Researcher: The target is an acyl carrier protein from Myxococcota: MNREQIYNDVRTMMTETFELEPERVTLEARLYEDLELDSIDALDMVVKLQELIHRRVEERELRALRTVSDVVEMVAGTFARPAE

The starting antibody Fv, with heavy (HC) and light (LC) chains each numbered sequentially, is: VH: QVQLPESGPRLVKPSETLSLTCSVSGESISASDYLWTWIRQHPGKGLEWIGNILYVGLAFYSPSLKTRLTISIDTSKNQFYLRLNSATAADTAVYYCARAHITYLPGGPRRIAMDVWGQGTTVTVSS VL: DIVMTQSPLSLPVTPGEPASISCRSSQSLLSRNGQNRLDWYLQKPGQSPQLLIYLGSLLASGVPDRFSGSGSGTYFTLKISRVEAEDVGVYYCMQHRGTHYTFGQGTKVEIK

Predicted starting complex, target first:
């Protein structure tokens, strides 16, 4: 999968989950400062991300998420991992 | 009934780590509707939010403390923890744990509020 | 970070009379969903804090209806229609607009 496809999927998930205008969900958008996600939204985002990637998200991955681009890179890393 | 007793050393030496435990009883710490919260109160002063943690391990920290602060959770022990490195006298306070309850009402307001508090534990940072 | 400023810091009251406390924030506390992310807590002498009002105006369970909250955006008010002796203590507003929470300085309510 390429990053453009992943970005489109992430943007769709975020606009549907948080009722955000799609044009606000840019790669540079900061999750909490720009998209105004609060602590409750953070929990909902974890659940939706796990559904998207079909695995649990580890705590260290969650701590690294600051922008939409960070979410895209985390998803991209999941699909690039060697098969077990 | 839900209770949140705080425990840990009451005296901490400067430069050492302040470590506290909040033991949750009467419910599971892993319920998805809660944020597990640390708050402190300096002598004769007001309340200060330290940080909170989701049961999945994601924590949010006060910017003034975050370089020294770790909040962690152990769902198997039904406990969450506070570690504050490099303690100074300015860290002397009563420390509270609290449950922030997330409520979703159909068609209504989404709420988060600290509805259960521990009794507090006094920590003194002194030589 | 959002700064919360309470006024007054000390409020001597006479039982049976009304009381009012204000809380101002450095940024709007209105969420994207139209909710004011502002709660009020009371810490009675020698006790842990307790929730009084959430989302600016909604009473917590068990709180008498002589307490009310109002305001929106950056300015909020807690009112006690008739103060009782049991209402003494320190009142705190707290914002939870984002992921970092902030308390006001507190307002000490005491009997004259």
């Amino acid at each position: 999968m390429n990053r453009e496809q992943i970005y489109n999927d992430v943007r769709t998930m975020m606009t549907e989950t948080f009722e955000l205008e799609p044009e606000r969900v840019t790669l540079e958008a900061r999750l909490y400062e720009d998209l105004e996600l609060d602590s409750i939204d953070a929990l909902d985002m974890v659940v939706k991300l796990q559904e998207l990637i079909h695995r649990r998200v580890e705590e260290r991955e969650l701590r690294a998420l600051r922008t939409v681009s960070d979410v895209v890179e985390m998803v991209a890393g999941t699909f690039a991992r060697p098969a077990e | 009934q839900v209770q949140l007793p705080e425990s840990g050393p009451r005296l901490v030496k400067p430069s050492e780590t302040l470590s506290l435990t909040c033991s949750v009883s009467g419910e599971s710490i892993s319920a998805s509707d809660y944020l597990w919260t640390w708050i402190r109160q300096h002598p004769g002063k007001g309340l200060e939010w330290i940080g909170n943690i989701l049961y999945v391990g994601l924590a949010f920290y006060s910017p003034s403390l975050k370089t020294r602060l770790t909040i962690s959770i152990d769902t198997s022990k039904n406990q969450f923890y506070l570690r504050l490195n490099s303690a100074t006298a300015a860290d002397t306070a009563v420390y509270y744990c609290a449950r922030a309850h997330i409520t979703y009402l159909p068609g209504g307001p989404r709420r988060i509020a600290m509805d259960v508090w521990g009794q507090g534990t006094t920590v003194t940072v002194s030589s | 970070d959002i700064v919360m400023t309470q006024s007054p810091l000390s409020l001597p009251v006479t039982p049976g009379e009304p009381a009012s406390i204000s809380c101002r924030s450095s940024q709007s506390l209105l969420s994207r969903n139209g909710q004011n992310r502002l709660d009020w807590y009371l810490q009675k002498p020698g006790q842990s804090p307790q929730l009084l009002i959430y989302l600016g105006s909604l009473l917590a369970s068990g709180v008498p209806d002589r307490f009310s909250g109002s305001g929106s955006g950056t300015y909020f008010t807690l009112k006690i229609s008739r103060v009782e002796a049991e209402d003494v203590g320190v009142y705190y507003c707290m914002q939870h607009r984002g992921t970092h929470y902030t308390f006001g300085q507190g307002t000490k309510v005491e009997i004259k």

Modeller: The structures and binding effects here are predictions, so experiments might show something different.

Researcher: The first candidate is HC R110W. That arginine forms salt bridges with target D38 and D41 and rests against I40. What happens?

Modeller: Predicted affinity falls sharply. The variant has no reliably modelled binding position, so its contacts are unknown. Tryptophan may be too bulky for this acidic patch.

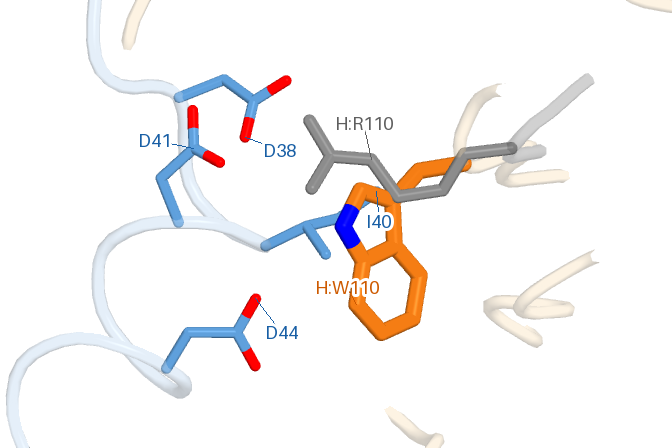
HC R110W is overlaid on the parent's pose near target D38, I40 and D41, with the old side chain gray, the new one orange and target residues blue. Each close-up shows one of several predicted models, with close polar atoms joined by dashes; the text goes by what most predictions agree on, which may be fewer bonds.

Researcher: What about HC S32D with HC I102N? The serine grazes target L43, and the isoleucine lies against target I40.

Modeller: Predicted binding is essentially unchanged, so the parent sequence stays. Both new residues keep those contacts, suggesting that HC 102 can accept a polar side chain of similar size.

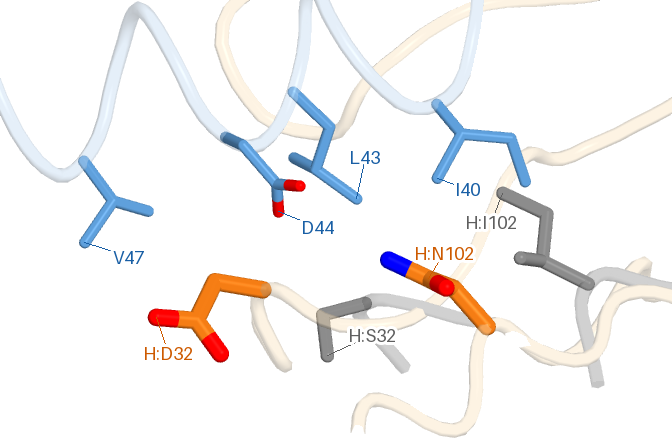
HC I102N and HC S32D are shown with target I40, L43, D44 and V47.

Researcher: Next are HC L58P and LC R97V. The leucine contacts target L62, while the arginine brushes target E36 and D38.

Modeller: The pair is expected to reduce affinity. Proline meets target Y32 instead, valine has no stable contact, and HC F60 loses target A42. Proline may distort CDR-H2, though either substitution could be responsible.

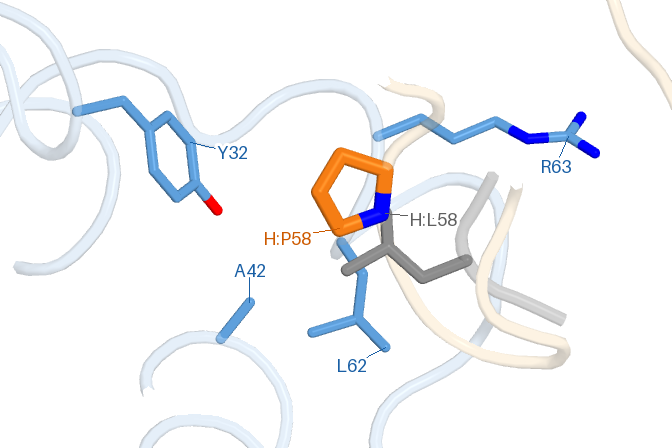
HC L58P appears with target Y32, A42 and L62.

Researcher: And HC Y104N with LC G98H? The tyrosine lightly touches target D44, and the glycine skims target D38 and S39.

Modeller: Predicted binding is reduced. Asparagine still grazes target D44, but histidine finds no lasting partner. Despite some new contacts elsewhere, LC R37 loses its salt bridge to target D38 and LC T99 leaves target Y32. A side chain in place of glycine may unsettle CDR-L3.

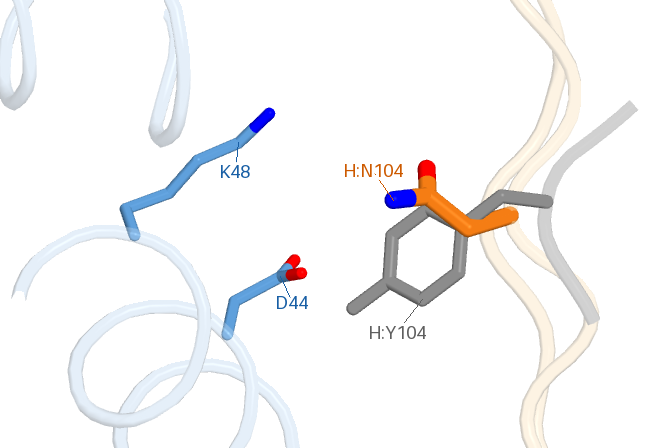
HC Y104N is shown near target D44 and K48, with the parent overlaid on the new pose.

Researcher: Suppose HC L54F comes with HC R110H. The leucine sits against target L43, and the arginine bridges to target D38 and D41.

Modeller: Predicted affinity rises, and this becomes the parent sequence. Phenylalanine covers target S39 as well as L43, and HC L58 gains target A42. Histidine only grazes target I40, so the old salt bridges are evidently not essential. Broader packing may outweigh their loss.

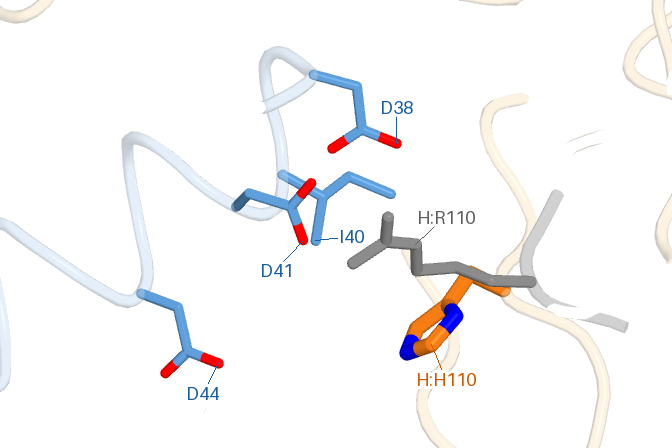
HC R110H is drawn beside target D38, I40 and D41.

Researcher: From there, what do HC F54Y and HC I102L do? The phenylalanine covers target S39 and L43, and the isoleucine meets target I40.

Modeller: They are expected to reduce affinity greatly. The binder shifts, with tyrosine on target L43 and V47 and leucine on target L43, while HC L58 and HC F60 both lose target A42. The added hydroxyl or the altered branching may spoil a close fit.

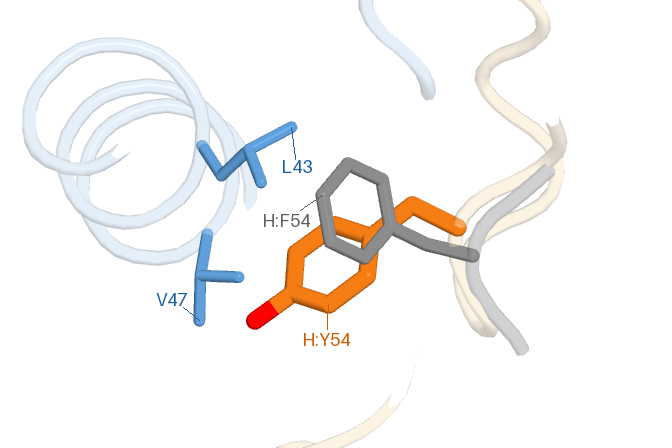
HC F54Y appears with target L43 and V47, with the parent overlaid on the new pose.

Researcher: Consider HC F54L with HC I112M, replacing the ring on target S39 and L43 and another isoleucine on target I40.

Modeller: Predicted binding is much reduced. Leucine contacts target A42 and L43 but not S39, and methionine stays on target I40. LC Y101 loses its hydrogen bond to target S39, so a looser fit around that serine may contribute.

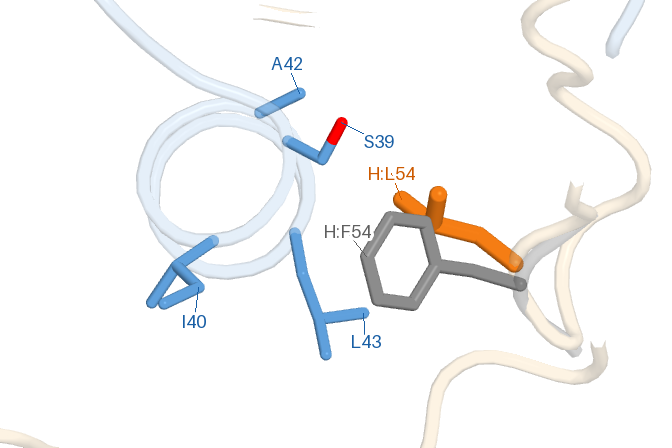
HC F54L is shown among target S39, I40, A42 and L43.

Researcher: How about HC Y104R alone? In the parent sequence, this tyrosine leans on target I40.

Modeller: It is expected to enhance affinity and is carried forward. Arginine forms a salt bridge with target D44, and LC G98 gains a backbone-to-backbone hydrogen bond with target S39. A long, positive side chain probably suits that carboxylate, which asparagine only grazes.

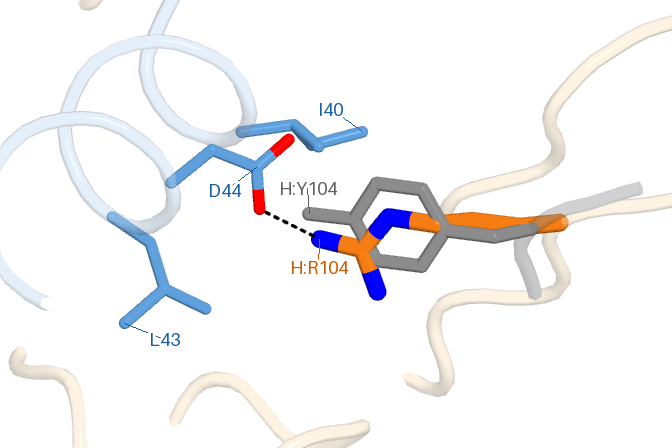
HC Y104R is drawn with target I40, L43 and D44.

Researcher: What of LC L59R, at a CDR-L2 position with no stable target contact?

Modeller: Predicted binding stays about the same, and the substitution is dropped. Arginine makes no contact either, and is probably too distant for its charge to help.

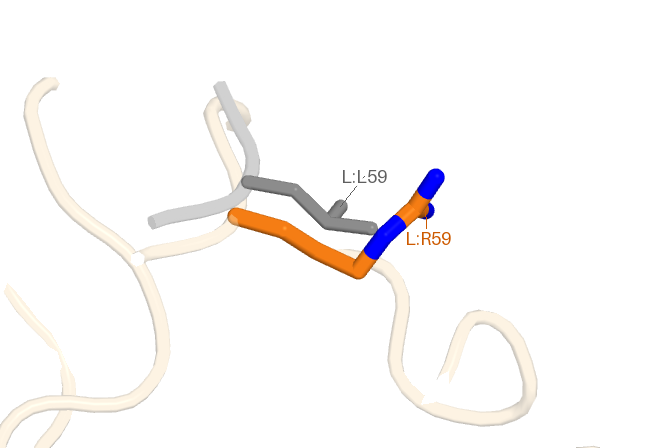
LC L59R is shown with no target residue close enough to draw.

Researcher: What if HC F54L comes alone, removing the ring that covers target S39 and L43?

Modeller: Predicted affinity falls. Leucine keeps only target L43. HC Y55 and HC V56 gain some packing, but HC L58 loses target A42 and LC G98 loses its backbone bond. This isolates a benefit of phenylalanine, whose broad ring likely helps seat the neighbouring residues.

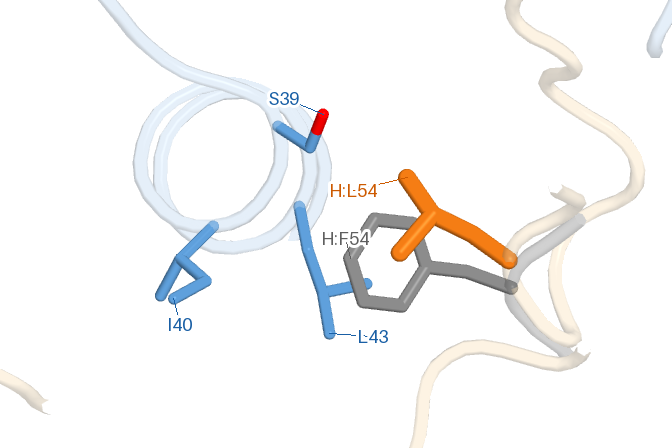
HC F54L appears beside target S39, I40 and L43.

Researcher: HC G108P changes a CDR-H3 glycine that has no lasting hold on the target. Does it matter?

Modeller: There is little change in predicted affinity, so it is not kept. Proline stays off the target, while HC H110 settles against target I40. The loop seems to tolerate stiffening here.

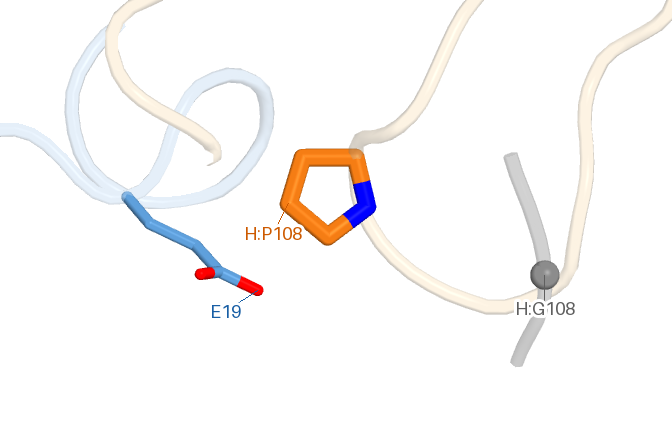
HC G108P is shown near target E19, with the parent overlaid on the new pose.

Researcher: And HC A31S, where the CDR-H1 alanine lacks a consistent contact?

Modeller: Predicted binding is about level, and the parent sequence stands. Serine also lies away from the target, presumably leaving its hydroxyl no partner there.

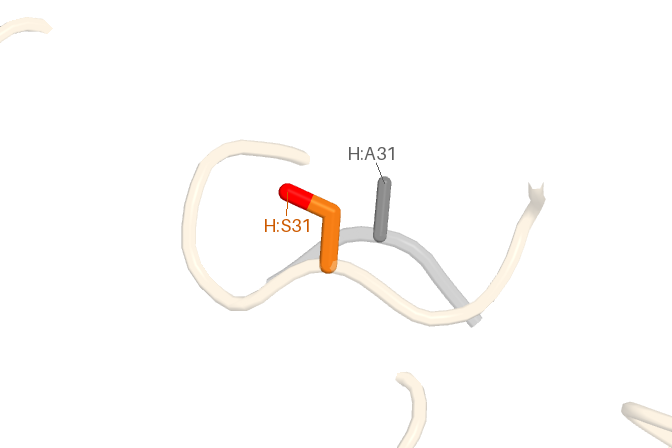
HC A31S is drawn with no target residue nearby.

Researcher: Take LC S31D with LC Y101F. The serine has no stable contact, but the tyrosine hydrogen-bonds to target S39.

Modeller: Affinity is expected to stay much the same, and neither is retained. Aspartate makes no contact, and phenylalanine merely brushes target S39. That hydrogen bond therefore appears dispensable.

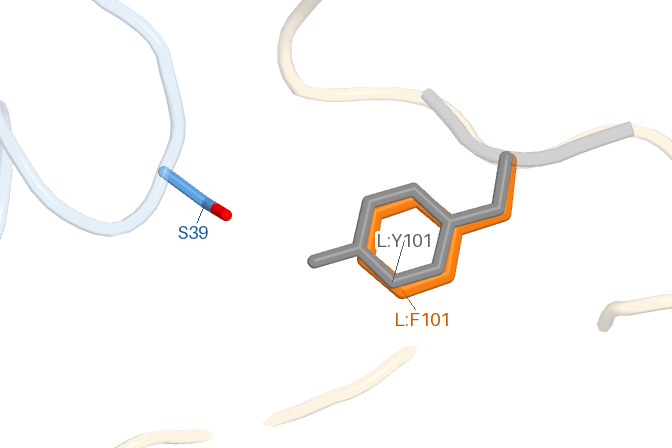
LC Y101F is shown beside target S39.

Researcher: What does HC S30A do, given that this serine makes no regular target contact?

Modeller: It leaves predicted binding essentially unchanged and is set aside. Alanine is also out of reach. HC H110 gains packing against target I40, apparently worth little by itself.

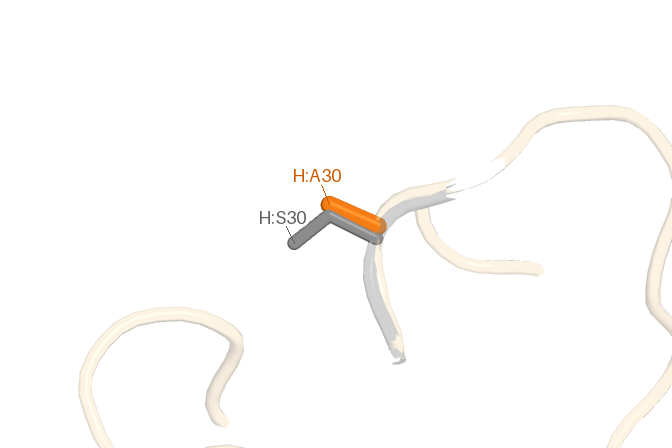
HC S30A appears with no target residue in range.

Researcher: Now pair HC G108P with HC I112L. The glycine is off the target, and the isoleucine touches target I40.

Modeller: Predicted affinity holds about steady, so the parent sequence remains. Proline makes no contact, and leucine keeps target I40, suggesting that either branched hydrophobic residue fits.

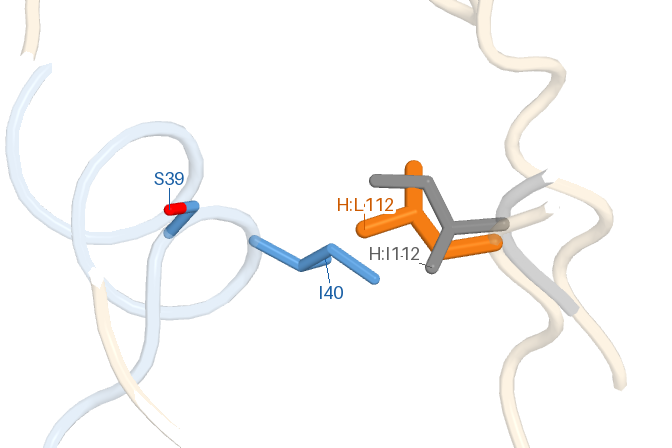
HC I112L is drawn with target S39 and I40.

Researcher: How do HC Y55I and HC L58V fare? The tyrosine skims target L43, V47 and R56, while the leucine rests on target A42 and L62.

Modeller: Predicted affinity falls steeply. The binder moves, isoleucine has no stable contact, and valine meets target V46 instead. HC F54, HC V56 and HC F60 lose target S39, L43 and Y32, respectively. Smaller, beta-branched residues may fail to support the CDR-H2 surface.

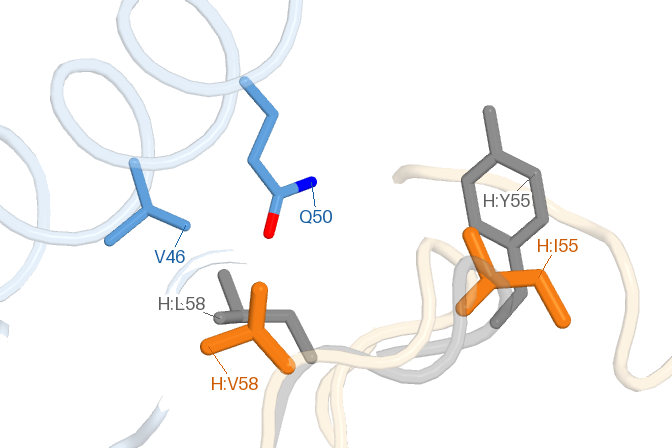
HC L58V and HC Y55I appear near target V46 and Q50, with the parent overlaid on the new pose.

Researcher: What about LC G98Q with LC Y101W? Both old residues hydrogen-bond to target S39, the glycine through its backbone.

Modeller: Predicted binding is greatly reduced. Glutamine only grazes target S39, tryptophan has no lasting contact, and the binder shifts, taking HC F54 off that serine. Since phenylalanine is tolerated at LC 101, crowding seems a likelier cause than the missing hydroxyl.

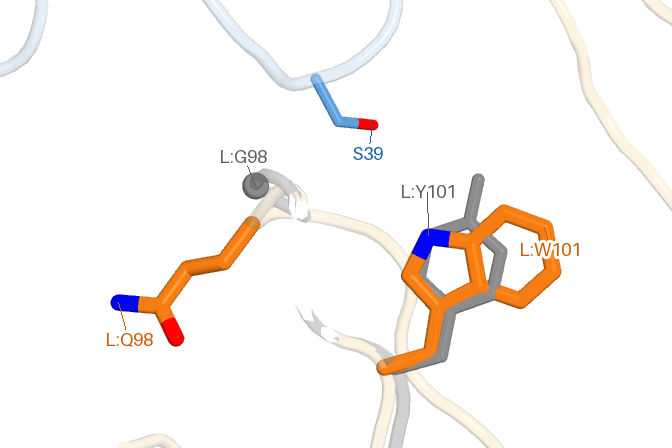
LC G98Q and LC Y101W are shown with target S39, with the parent overlaid on the new pose.

Researcher: And HC S30D with HC A113R? Neither old residue consistently touches the target.

Modeller: Predicted binding is improved, and both are kept. Neither new residue contacts the target. Elsewhere, HC F54 gains target I40, HC L58 gains target L43, and HC H110 hydrogen-bonds to target D38, while LC G98 loses its backbone bond. An indirect effect on loop shape is possible, but the contacts do not reveal which substitution helps or how.

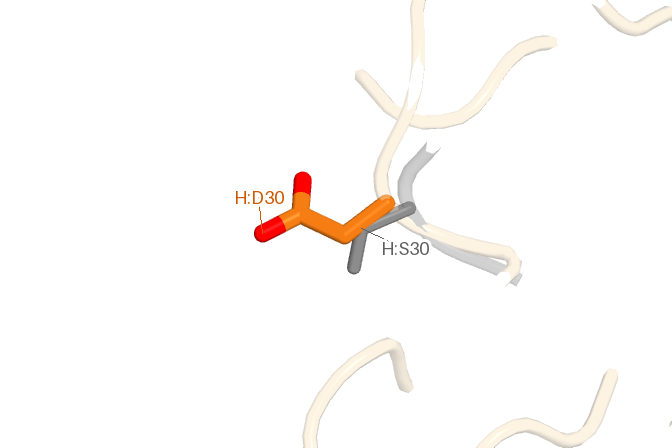
HC S30D is shown with no target residue close enough to draw.

Researcher: Which design is best overall?

Modeller: That candidate, which carries HC S30D, L54F, Y104R, R110H and A113R. Its predicted binding is greatly improved over the start, and its interface is modelled with confidence: VH: QVQLPESGPRLVKPSETLSLTCSVSGESIDASDYLWTWIRQHPGKGLEWIGNIFYVGLAFYSPSLKTRLTISIDTSKNQFYLRLNSATAADTAVYYCARAHITRLPGGPHRIRMDVWGQGTTVTVSS VL: DIVMTQSPLSLPVTPGEPASISCRSSQSLLSRNGQNRLDWYLQKPGQSPQLLIYLGSLLASGVPDRFSGSGSGTYFTLKISRVEAEDVGVYYCMQHRGTHYTFGQGTKVEIK

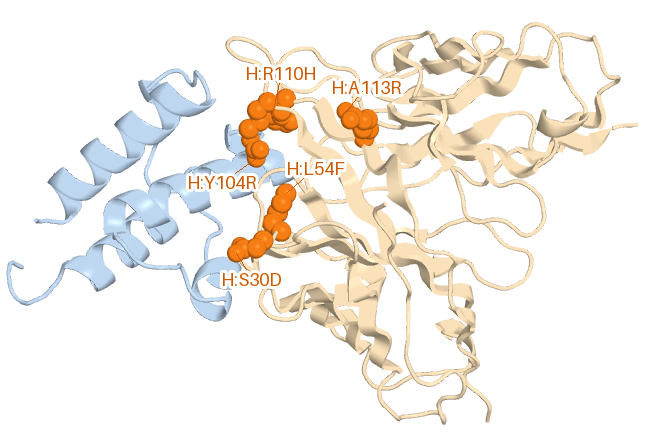
The whole complex shows the target in pale blue and the binder in pale orange, with side chains that differ from the start as orange spheres.

Researcher: So what does this target want from a binder?

Modeller: The predictions favor a close hydrophobic fit over the target helix bearing S39, I40, A42 and L43. CDR-H2 supplies much of it through phenylalanine at HC 54, leucine at HC 58 and their neighbours HC Y55, V56 and F60, together reaching out to target Y32 and L62. HC I102 and HC I112 cover target I40, with leucine also tolerated at HC 112.

Around that patch, they favor partners for the acidic residues: arginine at HC 104 for target D44, LC R32 for target D41, and LC R37 and HC H110 for target D38. HC D30 and HC R113 are favored as a pair despite lacking direct contacts.

They argue against tryptophan at HC 110 and leucine at HC 54. Paired substitutions also warn, less specifically, against tyrosine at HC 54, smaller residues at HC 55 and 58, and added bulk at LC 98 and 101 beside target S39.